Antibody Fv mutants against an IstB-like ATP-binding domain

The target is an IstB-like ATP-binding domain-containing protein from Actinomycetes, and the sequence used here may be a single domain of it. The site is mostly helical and mixes exposed nonpolar side chains with many charged ones. Every structure and every effect on binding described here comes from computation, and none is measured.

Target sequence: MNPTSNALRASLKALRLPGMLETLDARLVQAHGGQLGHLDFLQVLCQDEITRRETVAFQRRLQRAKFEQQVTLVALFTS

Starting Fv: VH: QVQLQESGAEVMKPGASVKISCKATGYTFLGYTMEWMKQRPGGGLEYIGEIILLYGDTYYNEKFKGKATFTADTSSNTAYMQLSSLTSEDSAVYYCARGPTAADYWGQGTTLTVSS VL: DIELTQSPATLSVTPGDSVSLSCRASQSVDDYLHWYQQKSHEPPRLLIKYALLLQSGIPSRFSGSGSGTDFTLSINSVETEDFGMYFCGQSAGWTHTFGGGTKLEIK

Predicted starting complex, target first:
């Protein structure tokens, strides 16, 4: 058992970093295999959360654009 | 092509134990957790708990402590859940699902019937 | 445990209608709210994770909104394949919990 792992997962939840939490074990497998040094491991975890946030922002813009298109079409057909 | 294949349906007598398997393919087994859920007919979903496959740590919903036990065989990419001291209350469909957090891929379900 | 209350219990609609399904948490779950679809004789399927993120392969007529305690799944122009059960689930707590579900059925 690894009490540091439980503490880290709790911290990632509390800090609202689900992108890091989701990939944590996969990135640890890479680090244990010698594919990632300590700085690289931390950087890719940070990038995983950055990517999640960019995806959320992109999906919000896409939903807004689709809503505006729908409202425009309704306005054209109901006036 | 992530796939979770559960073992087949079971019919058991009260007081027995059963072990349900969940074989994972198409992804790095240790890079994810395995969650287990129960669904009774007409009822909602209940979370039983999870195993952190990389370290073997387990978490159990208090309701299922002493009922469910999680293990895994990392050489065969297979997670297991054992249910002990079976009663009719244990009759349900049981799912394994890939974690952590959101359950993004689910097994097909294992139907357990406990009857005298 | 964090309770999730889904409403309505049943929603009867005609294909082409747009609908919204509600999930309310007994305490804040931040963004850790996920939506699942379950058709008869099938396992649940993840539609949306972290309140907002549409899963790969899920049609764009599905969308999620909300944070904290109040969450909504929206389906724009329901198709016949969309009928079935919808569950919300939270992973903010160590014990994950699910809502009771909303049945989407043809009118």
């Amino acid at each position: 058992m690894n009490p540091t792992s439980n503490a880290l997962r709790a911290s990632l939840k509390a800090l609202r970093l689900p992108g890091m939490l989701e990939t944590l074990d996969a990135r640890l497998v890479q680090a244990h295999g010698g594919q990632l040094g300590h700085l690289d491991f931390l950087q890719v975890l940070c990038q995983d959360e950055i990517t999640r946030r960019e995806t959320v922002a992109f999906q919000r813009r896409l939903q807004r654009a689709k809503f505006e298109q729908q409202v425009t079409l309704v306005a054209l057909f109901t006036s | 092509q992530v796939q979770l294949q559960e073992s087949g349906a079971e019919v058991m007598k009260p007081g027995a134990s059963v072990k349900i398997s969940c074989k994972a393919t198409g992804y790095t087994f240790l890079g994810y957790t395995m969650e287990w859920m129960k669904q009774r007919p007409g009822g909602g979903l209940e979370y039983i708990g999870e195993i952190i496959l990389l370290y073997g740590d387990t978490y159990y919903n208090e309701k299922f402590k002493g009922k469910a036990t999680f293990t895994a065989d990392t050489s065969s990419n297979t997670a297991y859940m054992q249910l002990s001291s079976l009663t009719s209350e244990d009759s349900a469909v049981y799912y394994c699902a890939r974690g952590p957090t959101a359950a993004d891929y689910w097994g097909q379900g294992t139907t357990l019937t406990v009857s005298s | 445990d964090i309770e999730l209350t889904q409403s309505p219990a049943t929603l009867s609609v005609t294909p082409g209608d747009s609908v919204s399904l509600s999930c309310r948490a007994s305490q804040s779950v931040d963004d850790y709210l996920h939506w699942y679809q379950q058709k008869s004789h099938e396992p649940p399927r993840l539609l949306i994770k972290y309140a907002l993120l549409l899963q790969s392969g899920i049609p764009s007529r599905f969308s999620g909104s909300g944070s904290g305690t109040d969450f909504t799944l929206s389906i724009n122009s329901v198709e016949t394949e969309d009928f079935g059960m919808y569950f919300c689930g939270q992973s903010a707590g160590w014990t994950h919990t699910f809502g009771g579900g909303t049945k989407l059925e043809i009118k």

Binder residues carry the prefix H: for the heavy chain or L: for the light chain, and target residues carry none. Numbering runs sequentially along each chain and follows no antibody scheme.

In the starting model, CDR-H2 lies against the target's N-terminal residues and against D25 and L28, while CDR-H3 meets L21 and E22. CDR-L1 and CDR-L3 gather around K13, R16 and P18. CDR-L2 reaches from P18 to the helix bearing T55, V56, Q59 and R60. Each mutant is built on the incumbent, the best design so far, and compared with it.

Mutant 1. H:Y55S/L:L53S is predicted to be harmless, leaving binding about where it was. In CDR-H2, the ring of H:Y55 rests against N2, S5 and L28, whereas serine finds no lasting contact. In CDR-L2, L:L53 covers T55 and V56, and its replacement only grazes V56 and Q59. Both mutations give up packing surface at no evident cost, which suggests that neither large side chain is essential in this background. The starting design remains the incumbent.

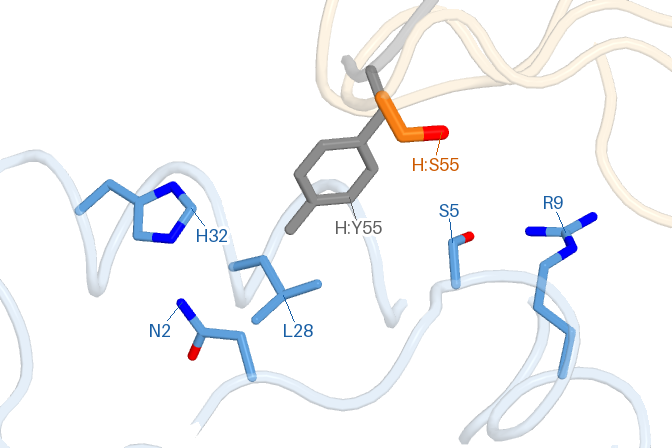
H:Y55S near target N2, S5, R9, L28 and H32, with the old side chain gray, the new one orange and target residues blue, as in all the close-ups. Throughout, dashed lines are the polar contacts of just the one model drawn; the discussion ignores those that don't recur across predictions.

Mutant 2. The calculation disfavors H:L30G/H:D57H. Position H:30, in CDR-H1, only brushes D25 and V29 as either leucine or glycine. In CDR-H2, H:D57 lies against M1, and histidine moves to N2. Elsewhere H:L54 loses its contact with D25, and H:D104 comes close to the like-charged E22. That repulsion could account for the decline, as could a loop loosened by glycine, but the two mutations cannot be judged separately. Neither is kept.

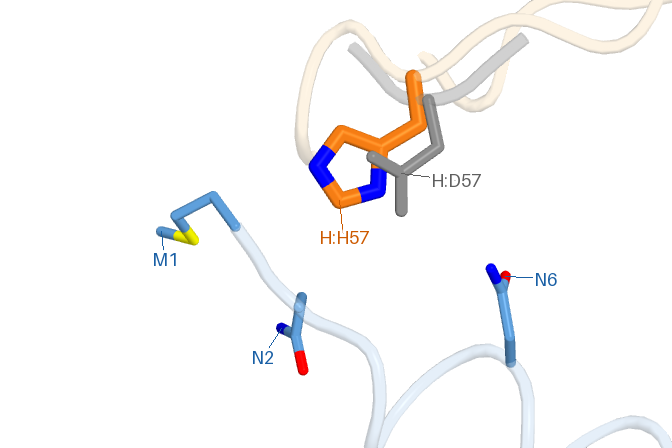
H:D57H with target M1, N2 and N6.

Mutant 3. H:G31M/L:A92Y is predicted to weaken binding. H:G31, in CDR-H1, makes a backbone-to-backbone hydrogen bond with A26. Methionine preserves it and adds packing on A26 and V29, while H:L54 trades D25 for V29. In CDR-L3, position L:92 hydrogen-bonds to K13 through its backbone both before and after, so the tyrosine ring adds no contact. The contacts do not explain the loss, though they show that extra packing need not improve a prediction. The incumbent stands.

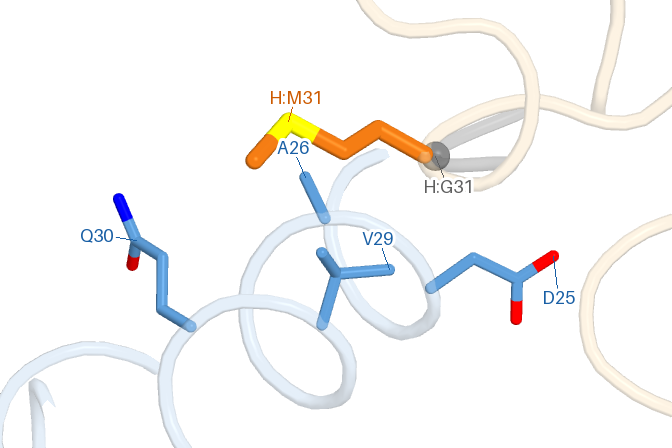
H:G31M with target D25, A26, V29 and Q30.

Mutant 4. The single mutation L:H96D is predicted to be harmful. Neither histidine nor aspartate at this CDR-L3 position holds a steady contact with the target. The changes appear elsewhere: L:A92 loses its backbone hydrogen bond to K13, and L:Y50 gains a hydrogen bond to E22. The effect is presumably indirect, perhaps because a new negative charge near the junction of the variable domains disturbs the loop. Histidine stays.

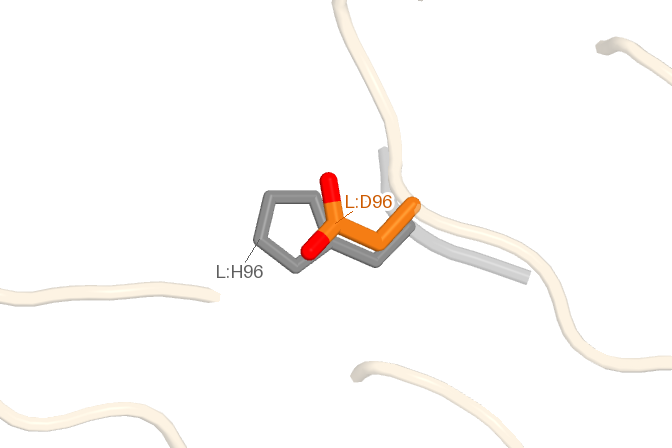
L:H96D, with no target residue close enough to be drawn.

Mutant 5. L:Y32V is predicted to strengthen binding. In CDR-L1, L:Y32 hydrogen-bonds to the backbone of K13 and packs against K13 and P18. Valine keeps only the P18 contact, a natural pairing of small nonpolar groups. Around it, L:Y50 gains a hydrogen bond to E22, H:T101 packs on E22, and L:L52 reaches Q59. The H:L54 contact with D25, the H:D57 contact with M1 and the L:A92 bond to K13 all disappear. A plausible reading is that removing the bulky ring lets the Fv settle better across the site. The L:Y50 bond alone is an unlikely explanation, since mutant 4 also forms it. This mutant becomes the incumbent.

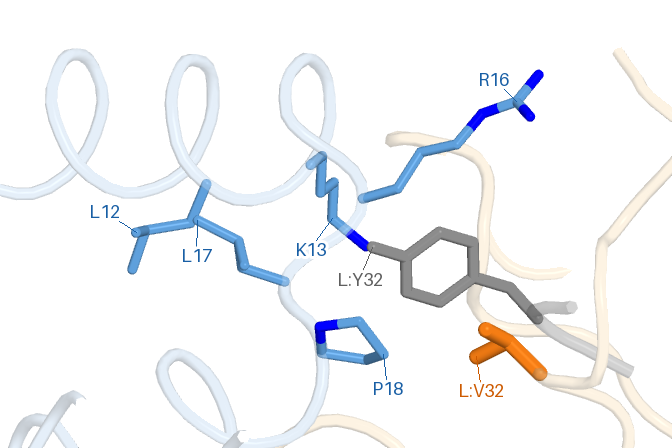
L:Y32V with target L12, K13, R16, L17 and P18.

Mutant 6. H:T58S/L:L52E is strongly disfavored by the calculation. In the incumbent, H:T58 of CDR-H2 hydrogen-bonds to N6 through its backbone, and L:L52 of CDR-L2 lies against Q59 and R60. The mutant cannot be placed reliably on the target, so its contacts are unknown. Glutamate might seem a good partner for R60, but leucine may suit the position because it covers the nonpolar stems of these long side chains. Serine could in principle keep the backbone bond, although its share of the damage is unresolved. Both mutations are dropped.

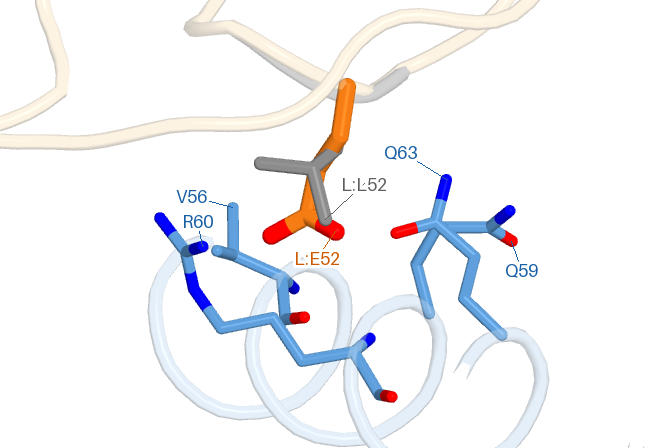
L:L52E with target V56, Q59, R60 and Q63.

Mutant 7. With H:I52H/H:Y55L, predicted binding is essentially unchanged. In CDR-H2, H:I52 packs on R9, and histidine keeps that contact while adding hydrogen bonds to R9 and D25. H:Y55 lies against S5, L28 and H32, whereas leucine only skims N2, S5 and H32. H:D57 also picks up N6, and H:T101 loses L21. The new bonds may offset the lost ring packing, or both may matter little, as mutant 1 suggests for the ring. The incumbent is retained.

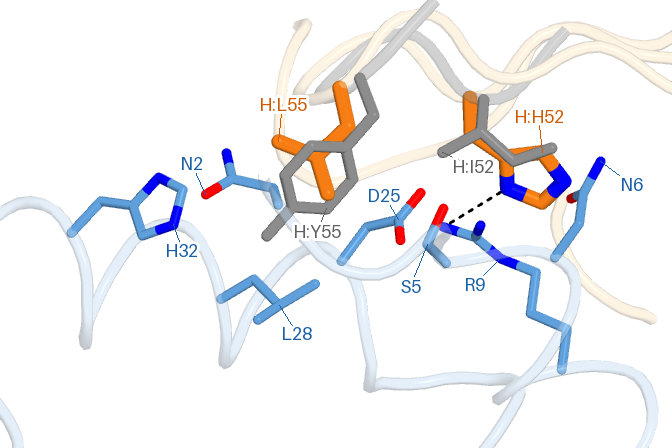
H:I52H/H:Y55L with target N2, S5, N6, R9, D25, L28 and H32.

Mutant 8. L:V32I/L:Y50K is predicted to diminish binding sharply. L:V32 touches P18, and L:Y50 of CDR-L2 packs against P18, E22 and R52 while hydrogen-bonding to E22 and the P18 backbone. No trustworthy complex emerges for the mutant. Lysine could pair with E22, but it lacks the flat ring and would bring positive charge near R52. Isoleucine may also crowd P18. Loss of the tyrosine is the likelier cause, though this pair does not isolate it, and neither mutation is carried forward.

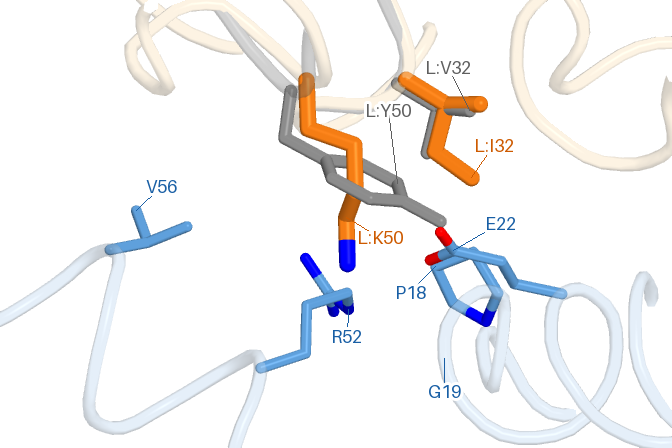
L:V32I/L:Y50K with target P18, G19, E22, R52 and V56.

Mutant 9. The calculation heavily disfavors L:D31Y/L:Y50F. In the incumbent, L:D31 of CDR-L1 forms a salt bridge with R52, the arginine that L:Y50 also lies against. The mutant's placement is too uncertain to yield contacts. Tyrosine at L:31 removes the charge needed for the bridge, and phenylalanine at L:50 keeps the ring but lacks the hydrogen-bonding hydroxyl. Either loss, or both, could undo this polar cluster. The incumbent is unchanged.

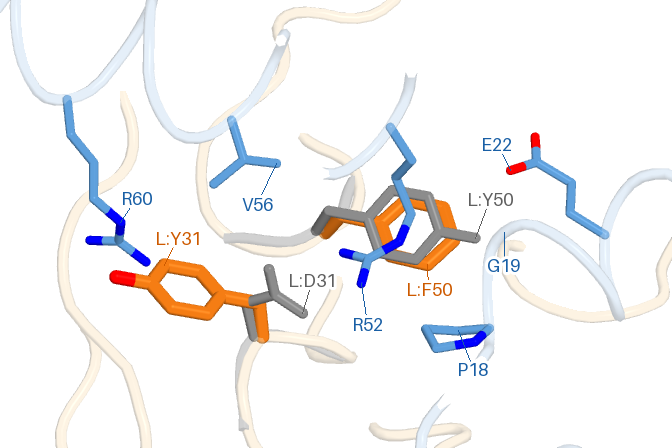
L:D31Y/L:Y50F with target P18, G19, E22, R52, V56 and R60.

Mutant 10. H:Y59L/L:L52S is predicted to be very harmful. H:Y59, in CDR-H2, has no persistent target contact, while L:L52 covers Q59 and R60. The model finds no convincing arrangement for the mutant. As in mutant 6, a polar replacement at L:52 accompanies a large decline, consistent with a need for nonpolar bulk there. Each case includes a heavy-chain mutation, however, and H:Y59 may help support its own loop. The pair is discarded.

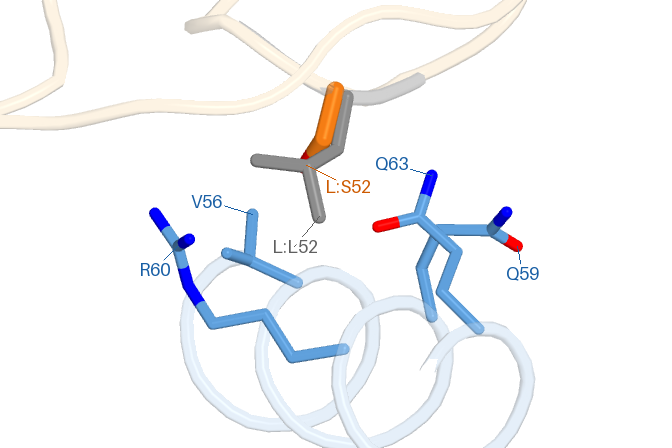
L:L52S with target V56, Q59, R60 and Q63.

Mutant 11. L:H96D, now on the L:Y32V background, is predicted to weaken binding greatly. The histidine makes only glancing contact with K13. Aspartate forms salt bridges with R61 and R64, but in a different binding pose, so they are not additions to the existing interface. On so arginine-rich a target, a new acid can evidently find partners without improving the prediction. Together with mutant 4, this suggests that histidine helps maintain the original arrangement, and it is kept.

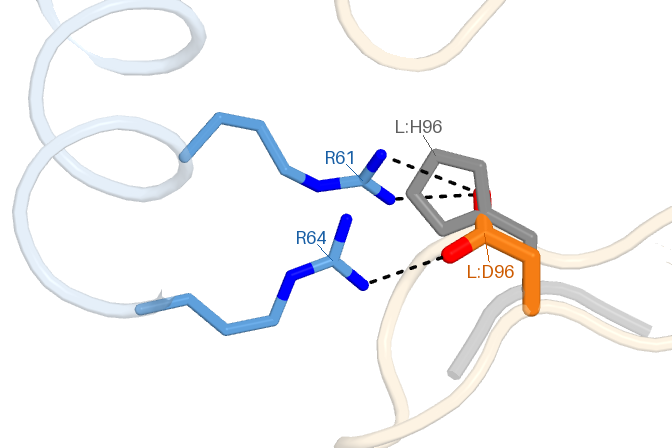
L:H96D with target R61 and R64.

Mutant 12. H:T101R/L:D30L is strongly disfavored by the calculation. H:T101 of CDR-H3 fits against L21 and E22, and L:D30 of CDR-L1 forms a salt bridge with R16. The mutant has no dependable pose to inspect. Arginine could complement E22 but may be too long for a space that threonine fills, and leucine cannot supply the charge that pairs with R16. Either could be responsible, and the incumbent stays.

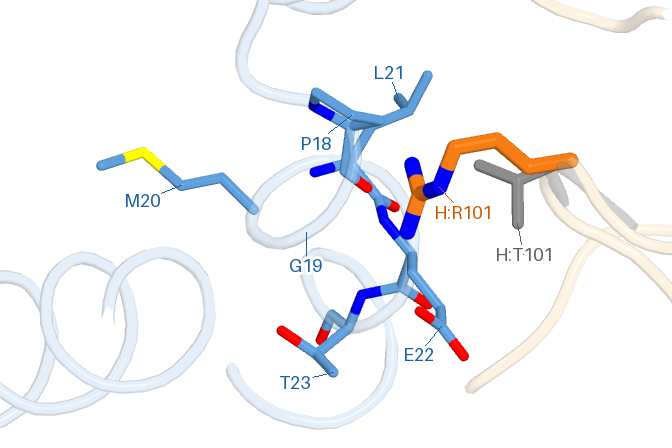
H:T101R with target P18, G19, M20, L21, E22 and T23.

Mutant 13. H:I52A/L:W94I is predicted to boost binding. H:I52 packs on R9, whereas alanine has only slight contact with R9 and D25. In CDR-L3, L:W94 spreads over N6, R9 and K13, and isoleucine just reaches A10 and K13. Meanwhile H:D57 gains packing on N6, H:P100 gains L21, and the backbone of L:S28 hydrogen-bonds to R16, although H:Y55 loses S5. Both mutations remove bulk beside the target's first helix, which may let neighboring loops sit better. The credit belongs to the pair, and both enter the new incumbent.

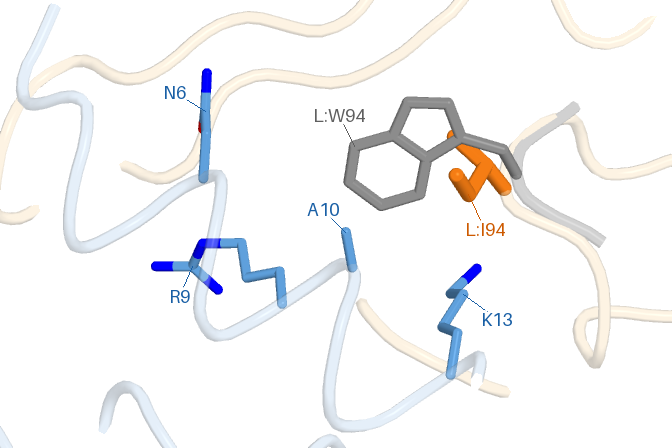
L:W94I with target N6, R9, A10 and K13.

Mutant 14. For L:Y50I, the calculation predicts a steep loss of binding. Tyrosine packs against P18, E22 and R52 and hydrogen-bonds to E22, while isoleucine holds no stable contact. The pose shifts, H:P100 leaves L21, and the backbone bonds from L:S28 to R16 and from L:G66 to R60 are lost. This single mutation isolates the position and shows that an aliphatic side chain like isoleucine cannot stand in. With mutants 8 and 9, it suggests that the ring and hydroxyl together anchor the complex. L:Y50 is retained.

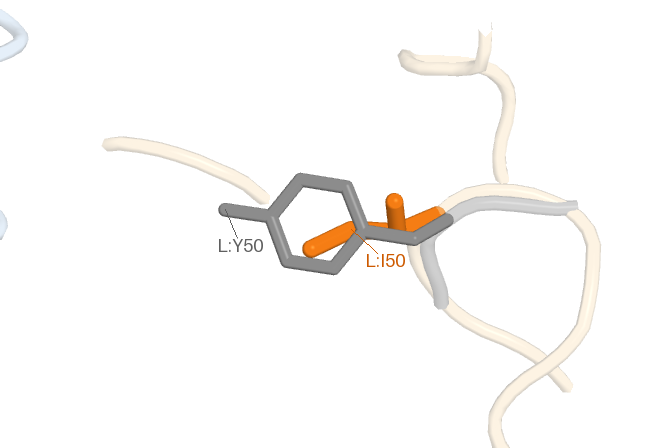
L:Y50I, with no target residue near enough to be shown.

Mutant 15. H:D57S/H:P100G is favored by the calculation. H:D57 hydrogen-bonds to S5 and packs on N6, and serine keeps the bond with a smaller, uncharged side chain. In CDR-H3, H:P100 lies against L21 and E22, which glycine scarcely reaches. H:L54 gains packing on H32 and L:I94 on K13, while H:T101 loses L21. Less bulk and a more flexible CDR-H3 may again ease the fit, but the contribution of each mutation is unknown. Both are carried forward.

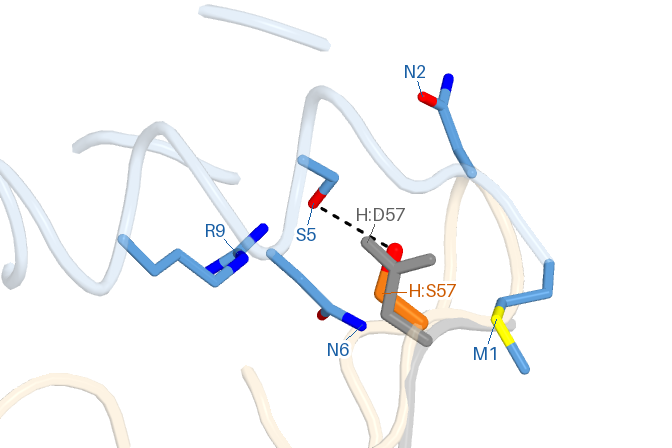
H:D57S with target M1, N2, S5, N6 and R9.

The best design overall is mutant 15, which differs from the start by H:I52A/H:D57S/H:P100G/L:Y32V/L:W94I. It is predicted to bind far better than the starting Fv, and its interface is modeled with confidence.

Final Fv: VH: QVQLQESGAEVMKPGASVKISCKATGYTFLGYTMEWMKQRPGGGLEYIGEIALLYGSTYYNEKFKGKATFTADTSSNTAYMQLSSLTSEDSAVYYCARGGTAADYWGQGTTLTVSS VL: DIELTQSPATLSVTPGDSVSLSCRASQSVDDVLHWYQQKSHEPPRLLIKYALLLQSGIPSRFSGSGSGTDFTLSINSVETEDFGMYFCGQSAGITHTFGGGTKLEIK

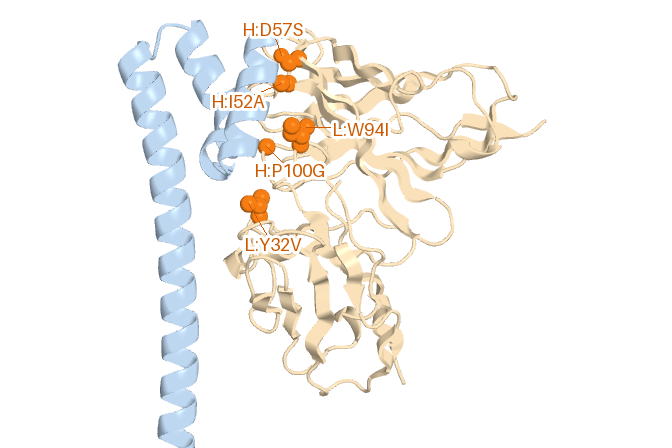
The whole final complex, with the target pale blue, the binder pale orange and side chains that differ from the start as orange spheres.

The predictions favor a binder anchored by its light chain on P18, E22 and R52. The clearest requirements are tyrosine at L:50, which packs on P18 and R52 and hydrogen-bonds to E22, and a compact valine in place of tyrosine at L:32. They also favor histidine over aspartate at L:96, which in the final model hydrogen-bonds to K13 alongside the backbones of L:S91 and L:G93.

Evidence from paired mutations, and therefore less certain, supports acids at L:30 and L:31 for R16 and R52, leucine at L:52 against Q59 and R60, and threonine at H:101 beside E22. L:K49 also forms a salt bridge with E22, H:L54 covers L28, V29 and H32, and the H:G31 backbone bonds to A26. The value of those contacts is not tested directly, while H:55 and L:53 appear tolerant of substitution.

Around the first helix and L21, the calculation prefers reduced bulk: alanine at H:52 with isoleucine at L:94, and serine at H:57 with glycine at H:100. It argues against replacing L:Y50, giving up the CDR-L1 salt bridges, making L:52 polar, or adding a charge simply because an opposite one lies nearby. Every predicted gain comes from smaller side chains, with the central tyrosine and its charged neighbors left in place.